User: The target is the phage gp6-like head-tail connector protein from Anaerotruncus colihominis: MIGGGGMNVQQQVEKIKRQLGISGDAANDLIIRDLFEDWNAAALSICNRDEATPVMQAAVCDAVAAAFLRRGGEGMTGYSAGGQSYSYEDIQKKLYDRLISSNQRVYRL
The starting binder is an antibody Fv: VH: QVQLQQWGAGLLKPSETLSLTCAVYGVSFDGNKWYWIRQPPGKGLEWIGEINSNGNTNYNPSLKSRVTISVDTSKNQFSLKLSSVTAADTAVYYCARKKMEGLFDFLNGFDIWGQGTMVTVSS VL: DIQMTQSPSSLSASVGDRVTITCRASQSIRKYLNWYQQKPGKAPKLLIYAASTLQSGVPSRFSGSGSGTDFTLTISSLQPEDFATYYCQQNTPRIYTFGQGTKLEIK

This is the structural model for those sequences.
Amino acid sequence: MIGGGGMNVQQQVEKIKRQLGISGDAANDLIIRDLFEDWNAAALSICNRDEATPVMQAAVCDAVAAAFLRRGGEGMTGYSAGGQSYSYEDIQKKLYDRLISSNQRVYRL
Amino acid sequence: QVQLQQWGAGLLKPSETLSLTCAVYGVSFDGNKWYWIRQPPGKGLEWIGEINSNGNTNYNPSLKSRVTISVDTSKNQFSLKLSSVTAADTAVYYCARKKMEGLFDFLNGFDIWGQGTMVTVSS
Amino acid sequence: DIQMTQSPSSLSASVGDRVTITCRASQSIRKYLNWYQQKPGKAPKLLIYAASTLQSGVPSRFSGSGSGTDFTLTISSLQPEDFATYYCQQNTPRIYTFGQGTKLEIK
């Protein structure tokens, strides 16, 4: 059972690295952690929640992996994503839509 | 450009309900979050709560049991009700805006403020 | 509950001085910190958001730094119009708290 974001941040970073195929490579750990923390905070704001659900965590990890690749290897000079057409706006919209369609937003009246 | 104008009764007796309204000019209600913040005389600032255009609210836990923030999108207005007031609720009350157009705009601060309304609760 | 503590509570300085005001959070808030200036009888004015990003229209003599728990607002060359009270505000999702304020007086 995965706890709150702060306690599990390193586990999320490692999951993102596996999705990117860079397990065991620490060169981009700080960049990936920084991306994850900001994208997770945005998800908490969108969903009006104090803690991310497992569905939210998965959605954020996917978004961060995509955002990392879209940077064109900014922290990994010379990396090529080949054929990538997604913009940051597209990634943001996909995350938003996924959070809403999976009923992750809490409505407080 | 973007302007917030606020109004409401400034003098209340204990146990009454404080009621304030903030009108929004120069921008649609969407793409923003709307805030109530207060400041007791000679003291610091305290966040009361927030509301978005869909009516979704979030309140300061210390006030939550007494606070209702509402929105009327047809009038571009949002309001504050604070029930069961006491002298401790005497303060200048401000409405304010955080711009929320992008996903990372949660990083923004309160960049537009109303003029403030002094509310005094007689003891 | 995240508490914000400002130092000093008040400060006197001369025109032209470099002034620093600090803000400490009771737990890490990363870069999610804003600074405001408030003059008597007026609403607060946003100076800095995200710890170090200068709000549009704010003079470049204002700057912010820090991350985690310790933050600093700096005025590089104090001007007469900078007499005011300054507040920090933690800006993590979804609960916001302000520091108690620092009153800056011009000698």
Where do they meet?

Expert: On a helical surface and its neighbouring loops. The target's helices offer acidic D34, E37 and D38 beside a largely nonpolar patch around W39, A41, A42 and I46, while its loops contribute N48 to D50 and R105 to L109. I mark binder residues as heavy or light, numbered sequentially along each chain. Every structure and binding outcome here is computed rather than measured.

User: In the first round, does light Y32I make this Fv a weaker binder?

Expert: Yes, it is predicted to be far weaker. Light Y32, in CDR-L1, hydrogen-bonds to target D38 and rests against A41. With isoleucine, no reliable binding arrangement emerges. It has neither the hydroxyl nor the flat ring, and either loss could matter.

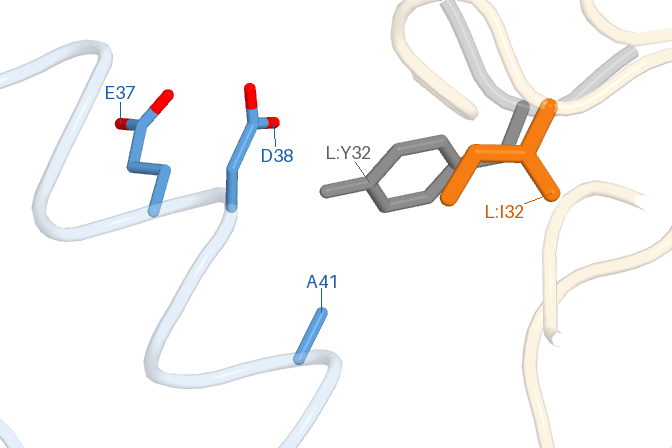
Light Y32I is shown near target E37, D38 and A41, with the old side chain gray, the new one orange and target residues blue. Only one of the repeated predictions is pictured each time, with dashes for its possible hydrogen bonds; a bond that most other predictions lack is treated as absent in the text.

User: After light P93Y, does the Fv bind more or less avidly?

Expert: Less avidly, the prediction suggests. Light P93, in CDR-L3, sits against target A41 and S45, and the variant's placement is uncertain. Tyrosine may be too bulky here, or the loop may need proline's rigidity.

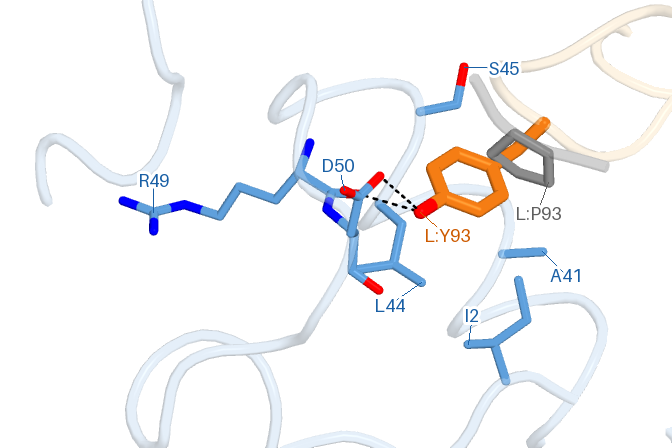
Light P93Y is shown with target residues including A41, S45, R49 and D50.

User: Is heavy T57Q neutral as far as binding goes?

Expert: No, it is predicted to be beneficial, and it enters the baseline, the best design so far. In CDR-H2, heavy T57 hydrogen-bonds to target N48 and the backbone of R108. Glutamine keeps the N48 bond, lies against R108 and pairs its backbone with those of Y107 and L109. Heavy G55 also gains a backbone bond to target Y107. The benefit plausibly comes from better backbone pairing along the target's tail.

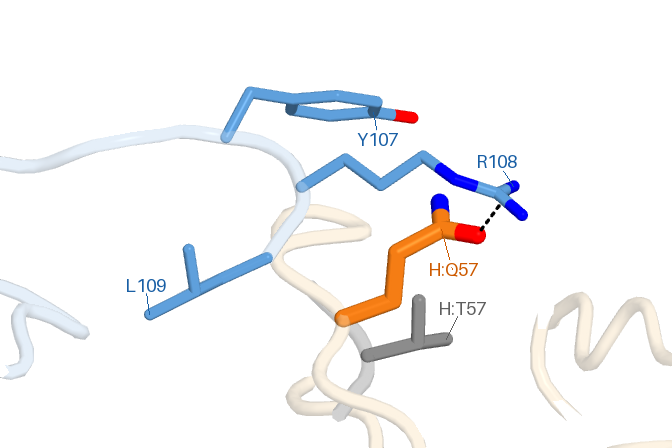
Heavy T57Q is shown beside target Y107, R108 and L109.

User: Is the light R30G variant expected to keep, gain or lose binding?

Expert: It is expected to lose a great deal. Light R30, in CDR-L1, forms salt bridges with target D34 and D38 and touches E37. Glycine leaves no dependable pose, probably because this acidic cluster loses a positive partner.

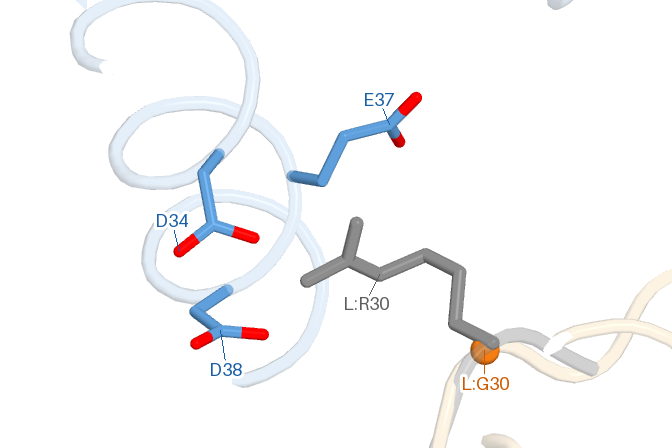
Light R30G is overlaid on the earlier pose near target D34, E37 and D38.

User: Suppose light R30I were present instead. Would the Fv become a poorer binder?

Expert: Yes, a far poorer one in the prediction. Isoleucine cannot form arginine's salt bridges to target D34 and D38, and again the complex is uncertain. Together with glycine, this suggests that the position needs charge and reach, beyond mere bulk.

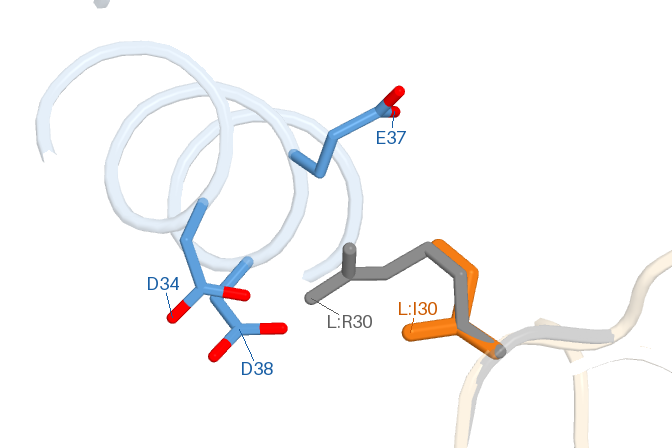
Light R30I is overlaid on the earlier pose beside target D34, E37 and D38.

User: Assume heavy N58V is introduced. Is binding predicted to drop?

Expert: Yes, it is predicted to drop. Heavy N58, in CDR-H2, only grazes target N48 and L109. Valine settles against L109 and light R94 gains a bond to the target's N48 backbone, while heavy G55 loses its bond to target Y107. A branched, nonpolar residue may suit this stretch of paired backbone less well.

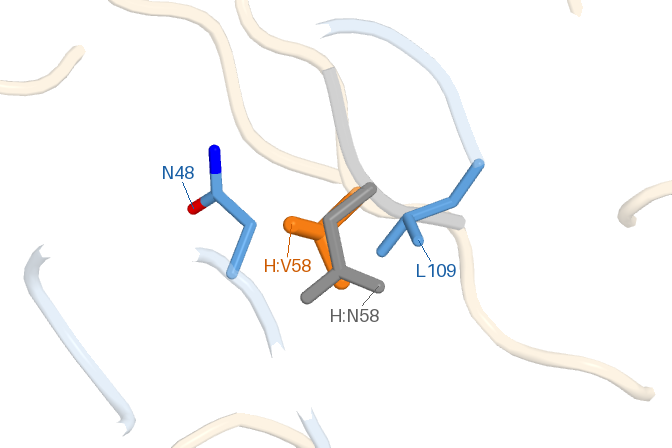
Heavy N58V is shown with target N48 and L109.

User: Does heavy G55P weaken binding?

Expert: Yes, computed binding is weaker. Heavy G55, in CDR-H2, makes a backbone hydrogen bond to target Y107, which proline merely brushes. New contacts from heavy L103 to target L95 and light R94 to target N48 do not compensate. Proline may restrict a backbone that needs flexibility.

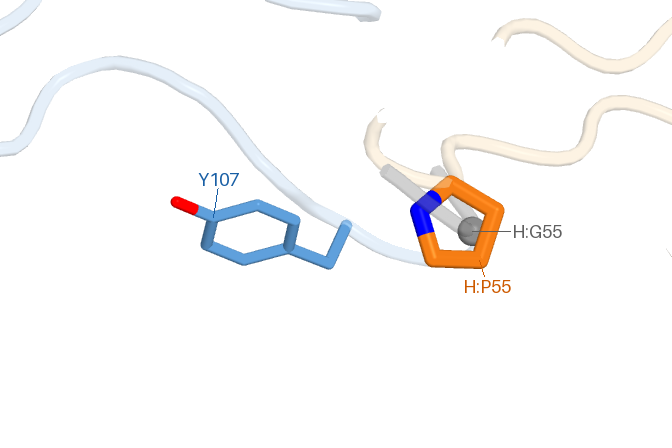
Heavy G55P is shown beside target Y107.

User: After heavy N54D, is binding more or less avid?

Expert: Apparently neither; predicted binding looks about the same, so the baseline stands. Heavy N54, in CDR-H2, scarcely reaches target R105 and Y107. Aspartate forms a salt bridge with R105 and light R94 gains a bond to target N48, but heavy G55 loses its bond to target Y107. These changes may cancel out.

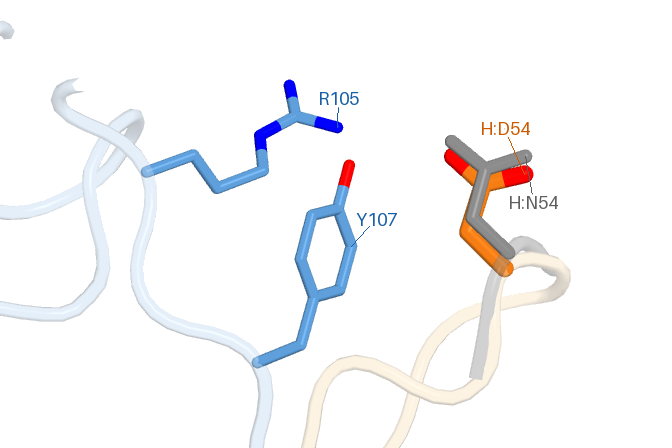
Heavy N54D is shown with target R105 and Y107.

User: Is heavy L103I a neutral replacement?

Expert: No, it is modelled as beneficial and joins heavy T57Q in the baseline. Heavy L103, in CDR-H3, nestles against target W39, A42, I46 and Q92. Isoleucine keeps these and reaches Y96, although the bond from heavy G55 to target Y107 goes. Its different branching seems to fit this largely nonpolar patch better.

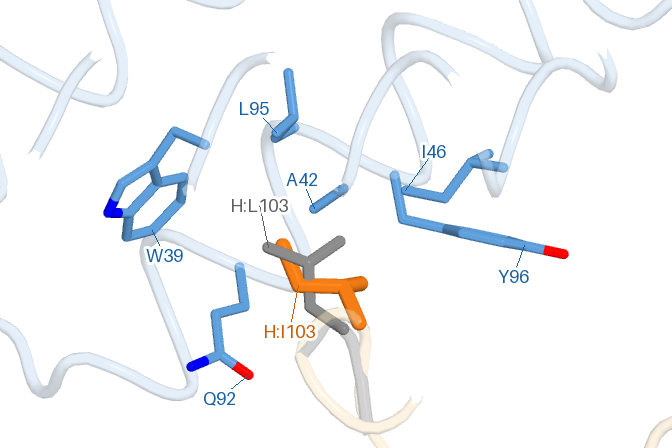
Heavy L103I is shown among target W39, A42, I46, Q92, L95 and Y96.

User: Should I expect light Y32R to keep, gain or lose binding?

Expert: Expect a large loss. Tyrosine's hydrogen bond to target D38 and its contact with A41 give way to an unreliable pose. Although arginine could in principle pair with D38, it fares badly, as isoleucine does, suggesting that tyrosine's particular shape and hydroxyl matter.

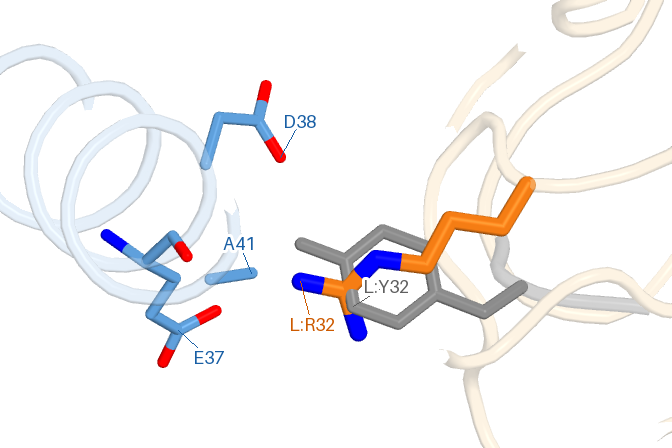
Light Y32R is shown near target E37, D38 and A41.

User: Suppose heavy G55P were present on this newer baseline. Would the binder be poorer?

Expert: Yes, it is again predicted to be poorer. Here glycine and proline both only skim target Y107, so losing that hydrogen bond cannot explain both rounds. Light R94 gains contact with target N48, but heavy K33, Q57 and Y59 lose interactions with target S45, R108 and L109, respectively. A distorted loop would fit both results.

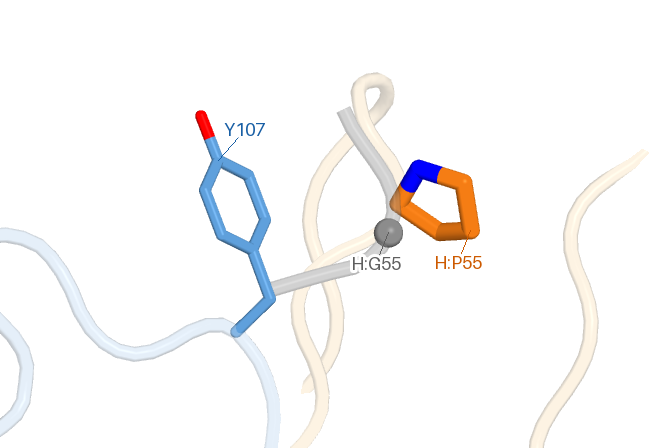
Heavy G55P is shown next to target Y107.

User: Assume heavy I103P is introduced. Is binding predicted to fall?

Expert: Yes, it is predicted to fall sharply. Isoleucine's contacts with target W39, A42, I46, Q92 and Y96 vanish, and proline meets Y88 and E89 instead. That suggests a shifted binding arrangement, perhaps because proline reshapes CDR-H3 and cannot fill the patch.

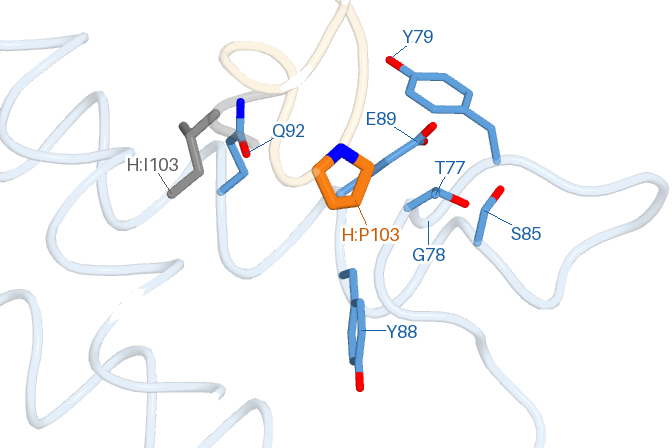
Heavy I103P is shown with the old binder overlaid on the new pose, near target residues including Y88, E89 and Q92.

User: Does heavy F106L make the Fv a weaker binder?

Expert: Yes, far weaker by prediction. Heavy F106, in CDR-H3, covers target A41, A42 and S45, whereas the leucine variant cannot be placed with confidence. These small residues probably leave a shallow surface that a broad ring covers better than leucine.

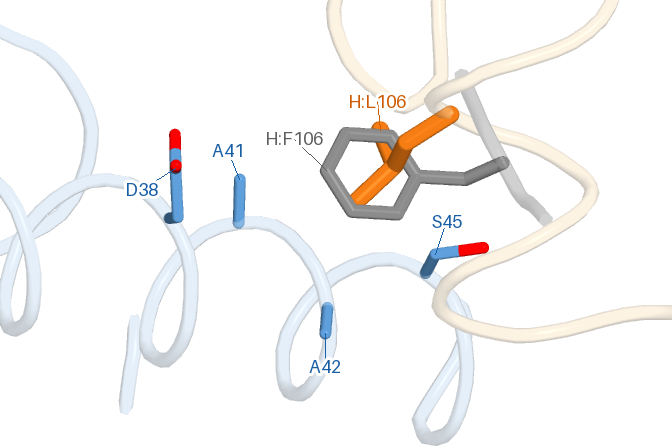
Heavy F106L is overlaid on the earlier pose with target D38, A41, A42 and S45.

User: After heavy N56L, does it bind more or less avidly?

Expert: More avidly, it seems from the prediction, so the baseline takes this replacement too. Heavy N56, in CDR-H2, touches and hydrogen-bonds to target R105. Leucine gives up the bond but lies against both R105 and N48, and heavy N58 and light R94 gain contacts with target N48. Meanwhile, heavy K33, Q57 and Y59 lose interactions with target S45, L109 and R108, respectively. A closer fit around N48 may outweigh those losses.

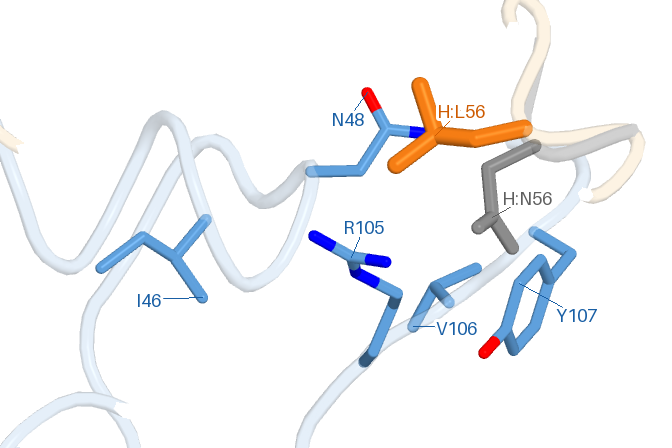
Heavy N56L is shown among target I46, N48, R105, V106 and Y107.

User: Is heavy G55Q neutral for binding?

Expert: Yes, it is predicted to be about neutral, and the baseline is unchanged. Both residues hardly meet target Y107, and heavy Q57 loses its contact with target R108 at little apparent cost. Glycine thus seems dispensable, which points to backbone constraint as proline's problem.

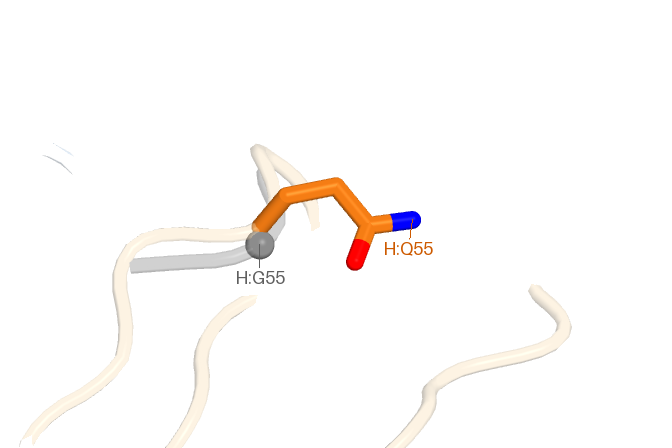
Heavy G55Q is shown with no target residue close enough to draw.

User: Which design is best overall?

Expert: Heavy N56L+T57Q+L103I, which has a confidently modelled interface and is predicted to bind far better than the start. Its sequence is: VH: QVQLQQWGAGLLKPSETLSLTCAVYGVSFDGNKWYWIRQPPGKGLEWIGEINSNGLQNYNPSLKSRVTISVDTSKNQFSLKLSSVTAADTAVYYCARKKMEGIFDFLNGFDIWGQGTMVTVSS VL: DIQMTQSPSSLSASVGDRVTITCRASQSIRKYLNWYQQKPGKAPKLLIYAASTLQSGVPSRFSGSGSGTDFTLTISSLQPEDFATYYCQQNTPRIYTFGQGTKLEIK

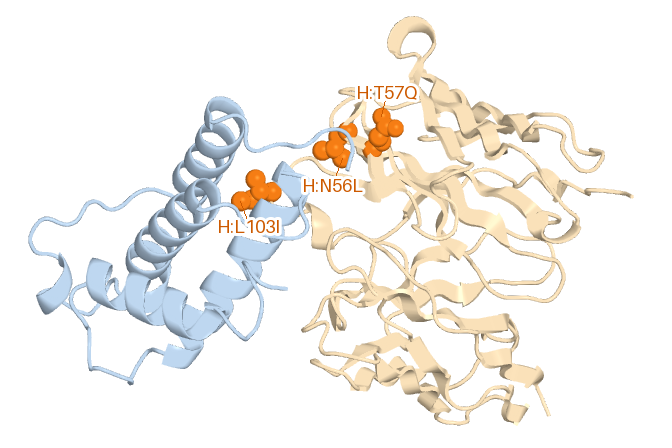
The whole final complex is shown with the target pale blue, the binder pale orange and the heavy N56L+T57Q+L103I side chains as orange spheres.

User: What does this target want from a binder?

Expert: At the target's acidic cluster, the predictions favor a long, positive side chain at light 30 and tyrosine at light 32. On the nonpolar patch, they favor isoleucine at heavy 103 and an aromatic ring at heavy 106. Along the target's loops, they favor leucine at heavy 56, glutamine at heavy 57 with its backbone paired to target Y107, and polar asparagine at heavy 58. Heavy F104 adds packing, and light K31 and R94 form salt bridges with target D38 and D50, respectively, though no replacement tests them.

The predictions disfavor proline at heavy 55 or 103, valine at heavy 58 and bulky tyrosine at light 93. They especially penalize giving up light R30, light Y32 or heavy F106. Adding a complementary charge is not enough by itself, since it brings no predicted gain at heavy 54 and a large predicted loss at light 32.